Student: The target is a cyclophilin TM1367-like domain-containing protein, with this sequence: MLMRSLSRIPIRVEFERVGEYQGEFVRFYAPITVQQLLKLLPIEGAAARWDYAIYFQIDLRRGAEREVKQVKAGDILYWPPSQYLVIAYKDAIPPAQMVKVGRLKGDLSKLQNLRPGARVRITKLE

The starting minibinder is: PLSEDERLEKRYEVAEIALEAVGLRAVEMYKAGVELTLDVINDVIEELTKEAFKADGMKSQYDLNLIISDIKYFVKFEWDEFLRKVKEAA

Predicted complex (target, then binder):
């Protein structure tokens, strides 16, 4: 597909002591939010866990561009109230203002074992 | 009737199809000697997005306008990369 690299931006996500995953930011989920995330790359933080996802704070201040009502395992999301980047490993009903921004590939079940404060690093694949 | 999630996924799918069609049309236009400007491509975006939208059976004018706006937004911000891909494919 000629235009795939314009709409879907390949990324690598490393989780301390768990491993490396490939995924994409997807512009059509939230074009302005995704554009701002791309400007912040590389993105790094210390993760915590909810029941269905890991999350960490990022330096992005934006409102909820396009709220979603469902989260699926593999979703990468932005949550404005606390400025969290969120990576889901289970399906769930999210809190209000959750914005989908991408997808992560691979076996995400291992993220349930991520230690509190584990470093997460996201980089663009060229 | 589609659930909200299903409606969103369909909208994303149509948007990707429309963007690809725009790129392929731009390649043909470039080969034919047409000068590619943002104004010219914006017209192509409107035309081909409407075609993809109708072909998929979507009815929401709001969704159509949103897809058009989204494609115009990042084609404008990635204009140099868009042109580079068109010229490489030509």
């Amino acid at each position: 597909m000629l235009m795939r690299s314009l709409s879907r931006i390949p990324i690598r996500v490393e989780f301390e002591r768990v491993g490396e995953y490939q995924g994409e930011f997807v512009r059509f989920y939230a074009p302005i939010t995704v554009q701002q995330l791309l400007k912040l790359l590389p993105i790094e933080g210390a993760a915590a866990r909810w029941d269905y996802a890991i999350y960490f704070q990022i330096d992005l201040r934006r409102g909820a561009e396009r709220e979603v009502k469902q989260v699926k395992a593999g979703d990468i999301l932005y949550w404005p109230p606390s400025q969290y980047l969120v990576i889901a490993y289970k399906d769930a009903i999210p809190p209000a203002q959750m914005v989908k921004v991408g997808r992560l590939k691979g076996d995400l079940s291992k993220l349930q074992n991520l230690r509190p404060g584990a470093r997460v690093r996201i980089t663009k694949l060229e | 009737p589609l659930s909200e999630d299903e409606r969103l996924e369909k909208r994303y799918e149509v948007a990707e199809i429309a963007l690809e069609a725009v790129g392929l049309r731009a390649v043909e236009m470039y080969k034919a000697g047409v000068e590619l400007t943002l104004d010219v491509i914006n017209d192509v975006i409107e035309e081909l997005t409407k075609e993809a939208f109708k072909a998929d059976g979507m009815k929401s004018q709001y969704d159509l306008n949103l897809i058009i706006s989204d494609i115009k937004y990042f084609v404008k911000f990635e204009w140099d990369e868009f042109l580079r891909k068109v010229k490489e494919a030509a």

Tutor: All structures and outcomes here come from computation rather than measurement.

Student: The first step edits the binder from A to W at position 15 and E to W at position 81. The old residues touch target F28 and L6, respectively. True or false: this variant is predicted to bind less tightly than the start.

Tutor: True, far less tightly, so the start remains the working design. No reliable pose emerges. Tryptophan may be too bulky at either site or both.

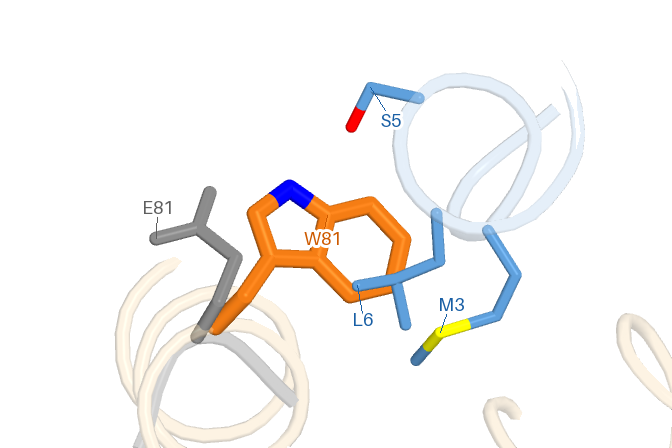
E to W at position 81 is overlaid on the earlier pose near target M3, S5 and L6, with the old side chain gray, the new orange and target residues blue. Dashes in these pictures mark polar contacts in a single prediction; the text follows the consensus of the predictions, so the two can differ.

Student: Binder F74 lies against target S7, R27 and F28. How does F to V at position 74 alter recognition?

Tutor: Predicted recognition improves, and the edit is kept. Valine still meets target R27 and F28 and trades S7 for L6, while binder K85 gains a hydrogen bond to the backbone of target L2. A smaller hydrophobic side chain may let the third helix settle more comfortably.

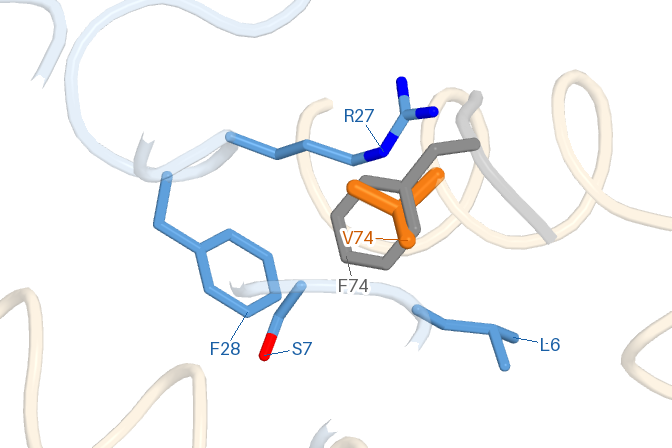
F to V at position 74 is shown with target L6, S7, R27 and F28.

Student: Take D to E at position 5, L to K at position 19 and L to Q at position 66. The aspartate grazes target Q70 and K72, L19 touches target M3 and F28, and L66 meets target R66. Would this variant bind less well?

Tutor: Yes, far less well in the prediction, with no dependable pose, so the edits are dropped. Putting a charge against greasy M3 and F28 is a plausible cause, though this step does not isolate it.

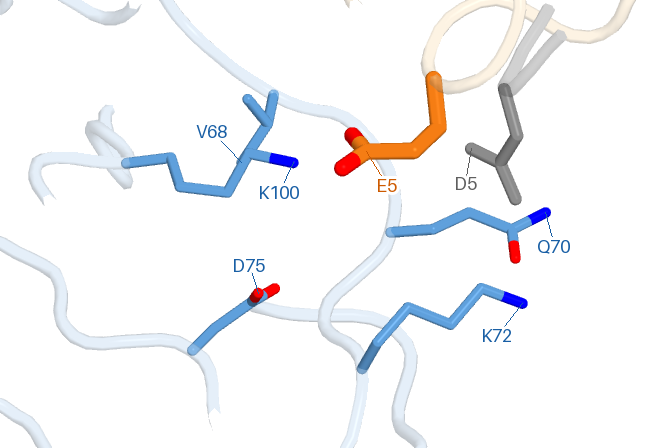
D to E at position 5 is overlaid on the earlier pose near target Q70, K72 and K100.

Student: Binder Y12 rests on target F28 and Y29, and binder A15 on F28. Is Y to I at position 12 with A to S at position 15 beneficial, detrimental or neutral?

Tutor: Beneficial, as modelled, and both join the working design. Each keeps its partners, while binder L8 reaches target Y29 and binder D5 forms a salt bridge with target K100. Removing the large ring may help the first helix fit, but the serine could also contribute.

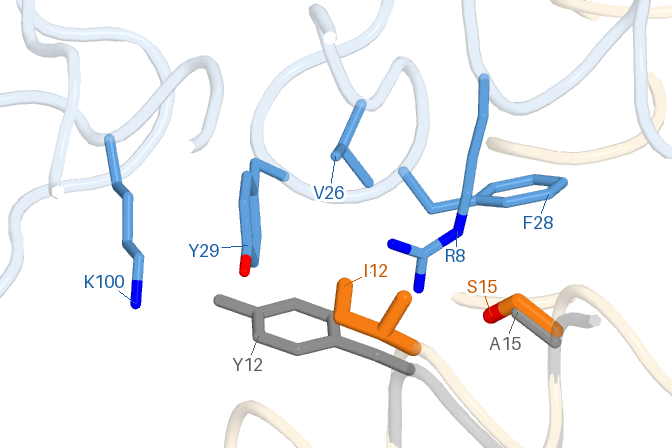
Y to I at position 12 and A to S at position 15 appear with target F28 and Y29.

Student: Binder D70 touches target F28 and P31 and forms a salt bridge with R66. True or false: D to Q at position 70 weakens predicted binding.

Tutor: True, so aspartate stays. Glutamine preserves the contacts with F28 and P31 but no longer engages R66, which probably explains the loss.

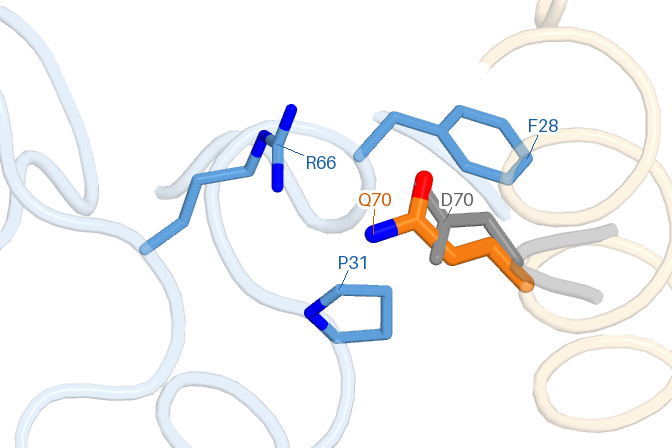
D to Q at position 70 is shown with target F28, P31 and R66.

Student: Next come D to E at position 5, D to S at position 70 and K to L at position 85. Binder D5 meets target K72 and K100, D70 pairs with target R66, and K85 touches target L2, M3 and L6 and hydrogen-bonds to S5. How does recognition change?

Tutor: Predicted recognition is about the same, and the working design stands. The glutamate pairs with target K72 and the leucine touches M3 and L6, while binder E9 loses its salt bridge to target K100. Serine hydrogen-bonds to R66, so a polar link there may suffice, unless the other edits are compensating.

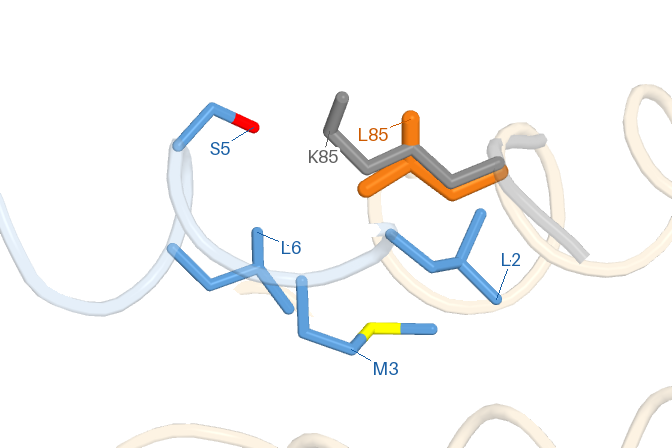
K to L at position 85 is shown with target L2, M3, S5 and L6.

Student: Consider R to L at position 11, E to R at position 16 and V to M at position 74. Binder R11 hydrogen-bonds to the backbone of target F28 and sits near the like-charged R66. Binder E16 bonds to target S7 and R8 and touches F28, and V74 meets target L6, R27 and F28. Would binding suffer?

Tutor: Yes, computed binding is far worse, and nothing is kept. There is no trustworthy pose. Reversing the charge beside target R8 likely turns attraction into repulsion, although the other edits may share the blame.

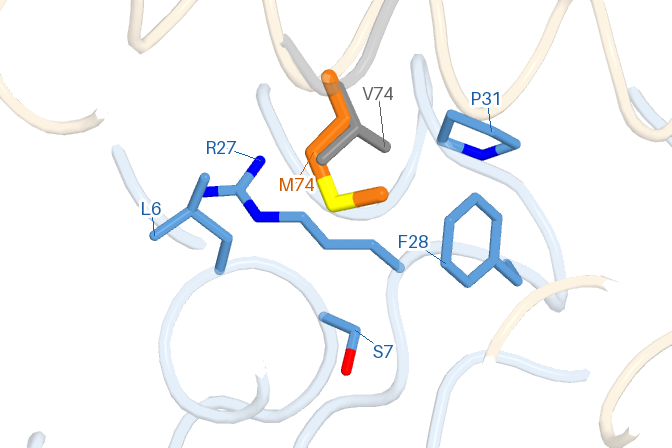
V to M at position 74 is overlaid on the earlier pose near target L6, R27 and F28.

Student: Choose a label for S to I at position 15, D to Y at position 70 and K to W at position 85. The serine touches target F28, the aspartate F28, P31 and R66, and the lysine L2, M3, S5 and L6.

Tutor: Strongly detrimental in the prediction, so all are discarded. Isoleucine and tyrosine still touch target F28, and tryptophan L2 and M3, but the R66 salt bridge and S5 hydrogen bond disappear. Binder E16 also leaves target F28, and binder L66 leaves R66, suggesting that added bulk displaces neighbours.

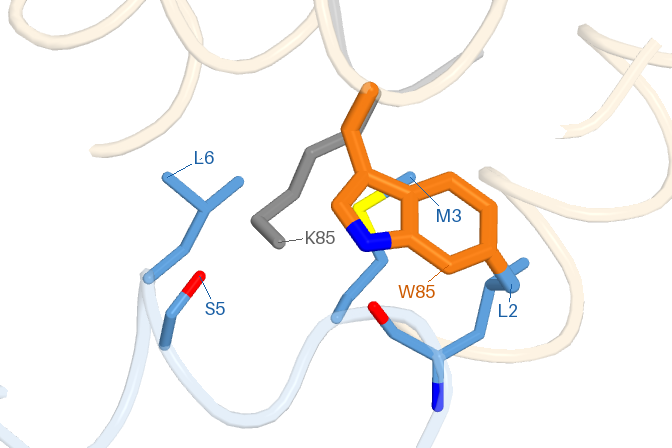
K to W at position 85 is shown with target L2, M3, S5 and L6.

Student: Binder D5 touches target K72 and pairs with K100. True or false: D to N at position 5 loosens binding.

Tutor: False; predicted binding is roughly equal, and aspartate stays. Asparagine keeps the K72 contact and hydrogen-bonds to K100, so the negative charge seems dispensable.

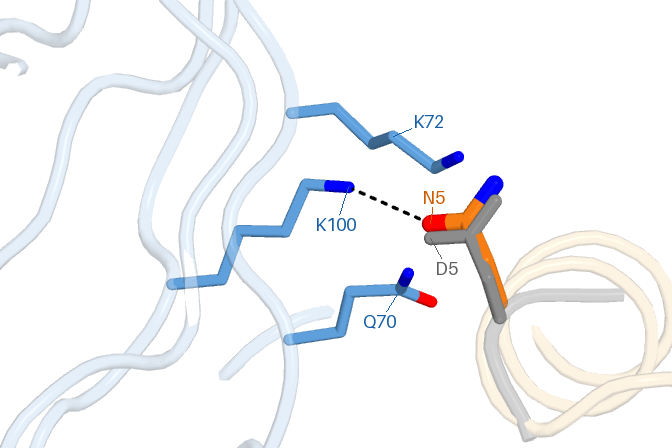
D to N at position 5 is shown with target Q70, K72 and K100.

Student: Binder F77 covers target P31, I32 and Q35. How does F to Y at position 77 alter recognition?

Tutor: Modelled recognition is essentially unchanged, and the edit is left out. Tyrosine keeps only Q35, while binder Y73 picks up target P31, perhaps making up the difference.

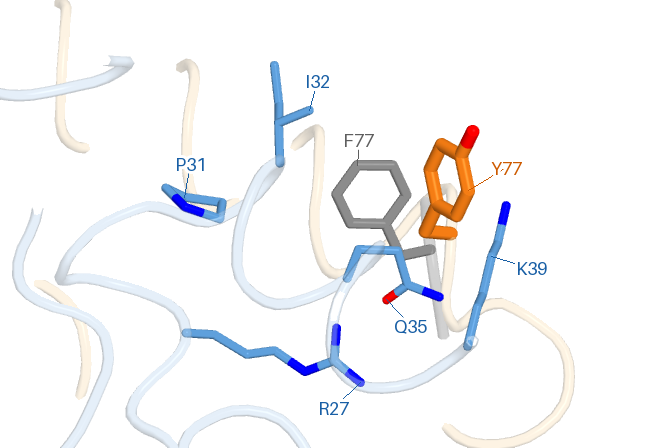
F to Y at position 77 is shown with target P31, I32 and Q35.

Student: Now take I to V at position 12, S to A at position 15 and F to V at position 77. The isoleucine touches target F28 and Y29, the serine F28, and the phenylalanine P31, I32 and Q35. Would this variant bind less well?

Tutor: No, it is predicted to bind better and becomes the working design. Positions 12 and 15 keep their partners, and V77 touches only target Q35. Binder D5 moves from target K72 and K100 to V68 and K69. Smaller side chains may seat the helices better, but no single edit can take the credit.

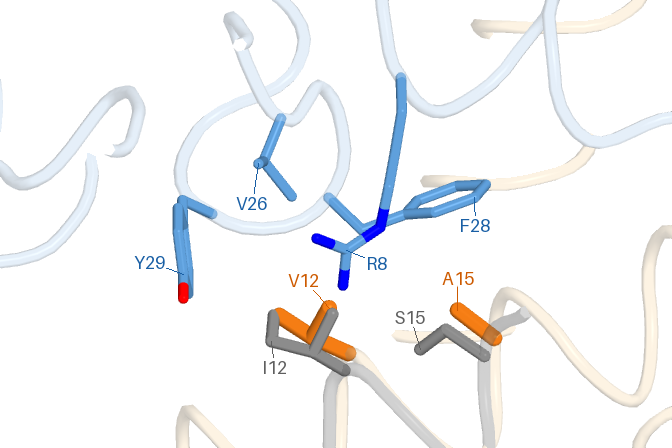
I to V at position 12 and S to A at position 15 appear with target F28 and Y29.

Student: Binder K85 touches target M3 and L6 and hydrogen-bonds to S5. Is K to I at position 85 beneficial, detrimental or neutral?

Tutor: Neutral, as computed, so lysine remains. Isoleucine gives up the hydrogen bond and adds target L2 to its hydrophobic contacts, apparently an even trade.

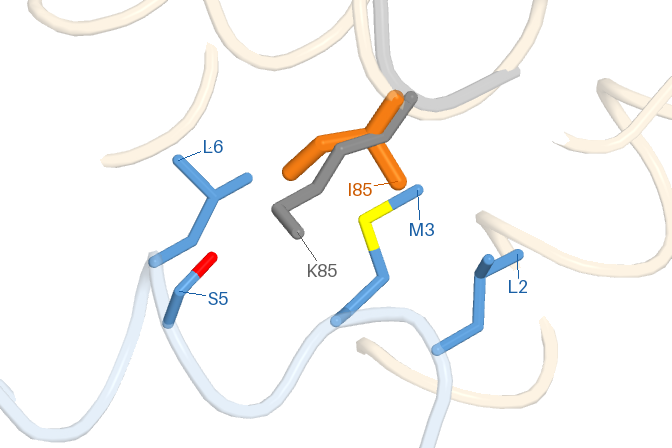
K to I at position 85 is shown with target L2, M3, S5 and L6.

Student: Binder I71 touches target F28, and binder V74 meets target R27 and F28. True or false: I to G at position 71 with V to Y at position 74 weakens binding.

Tutor: True, predicted binding is far weaker, with no convincing pose, and neither is kept. Glycine removes a hydrophobic contact and may destabilise the helix, while tyrosine restores a ring where valine outperforms phenylalanine. Either could matter.

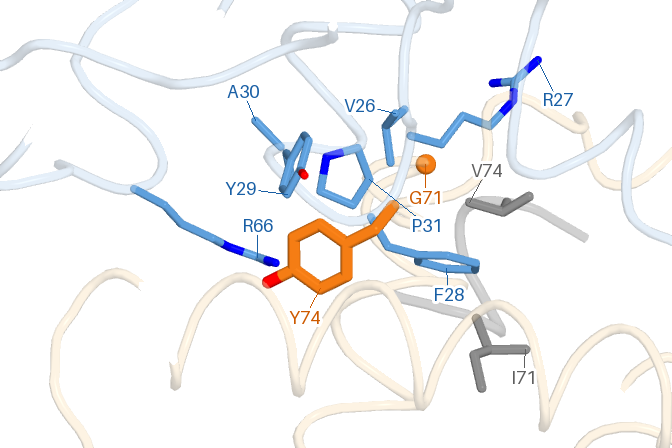
I to G at position 71 and V to Y at position 74 are overlaid on the earlier pose near target R27, F28 and P31.

Student: Binder D5 touches target V68 and hydrogen-bonds to the backbone of K69 and Q70, while binder L66 meets target R66. How do D to S at position 5 and L to M at position 66 alter recognition?

Tutor: It hardly changes in the prediction, so the working design stands. Serine only brushes target Q70 and K72, and methionine keeps R66. Those backbone bonds appear to add little.

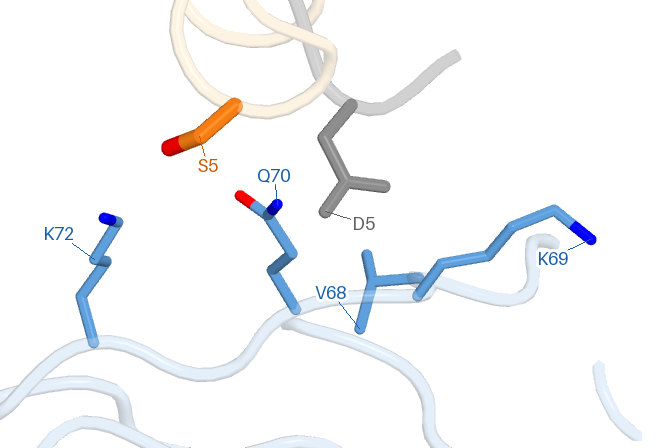
D to S at position 5 is shown with target V68, K69, Q70 and K72.

Student: Binder A15 sits against target F28. Would A to G at position 15 make it bind less well?

Tutor: No, it is expected to bind about as well, and alanine stays. Glycine scarcely reaches F28, suggesting that leaving room matters more here than making contact.

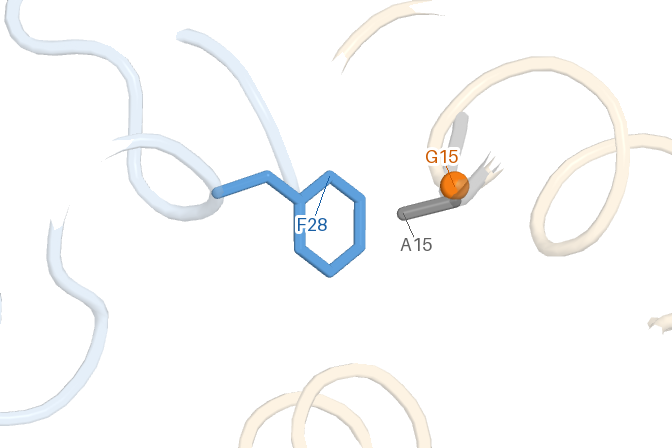
A to G at position 15 is shown with target F28.

Student: Choose a label for E to L at position 20, Y to I at position 73 and E to Y at position 78. Binder E20 touches target M1 and hydrogen-bonds to the backbone of L2 and M3. Binder Y73 covers target P31, I32 and Q35, and binder E78 touches target L6 and pairs with R27.

Tutor: Strongly detrimental, as modelled, and none is kept. Leucine retains only M1, isoleucine has no lasting contact, and tyrosine replaces the R27 salt bridge with a hydrogen bond. A looser hold on the target's N-terminus may contribute, though these losses cannot be separated.

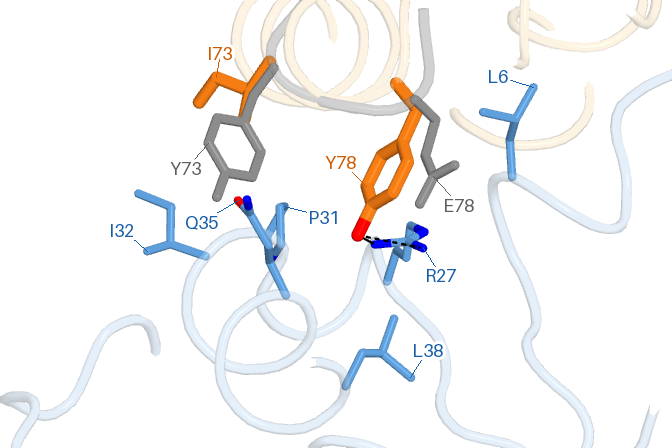
Y to I at position 73 and E to Y at position 78 appear with target L6, R27, P31, I32 and Q35.

Student: Which design is best overall?

Tutor: The working design, whose predicted binding is far better than the start's. It carries Y to V at position 12, F to V at position 74 and F to V at position 77: PLSEDERLEKRVEVAEIALEAVGLRAVEMYKAGVELTLDVINDVIEELTKEAFKADGMKSQYDLNLIISDIKYVVKVEWDEFLRKVKEAA

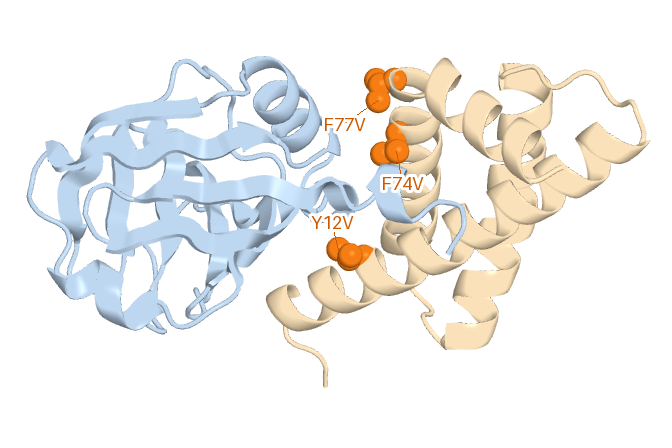
The final complex shows the target in pale blue and the binder in pale orange, with side chains differing from the start as orange spheres.

Student: What does this target want from a binder?

Tutor: The predictions favor compact hydrophobic packing around target F28: valine at binder positions 12 and 74 and a tiny residue at 15, supported by L19 and I71. Valine also suits position 77, though only position 74 shows a gain from a lone edit.

Around that patch, they favor keeping binder D70 paired with target R66. On weaker evidence from combined edits, they also favor binder E16 with target R8, E78 with target R27, E20 with the target's N-terminal backbone, and Y73 over target P31 and I32. Binder position 5 accepts several polar residues, and 85 accepts lysine or an aliphatic side chain. They argue against rings at 74 and probably against bulk at 15, positive charge at 16 or 19, and glycine at 71.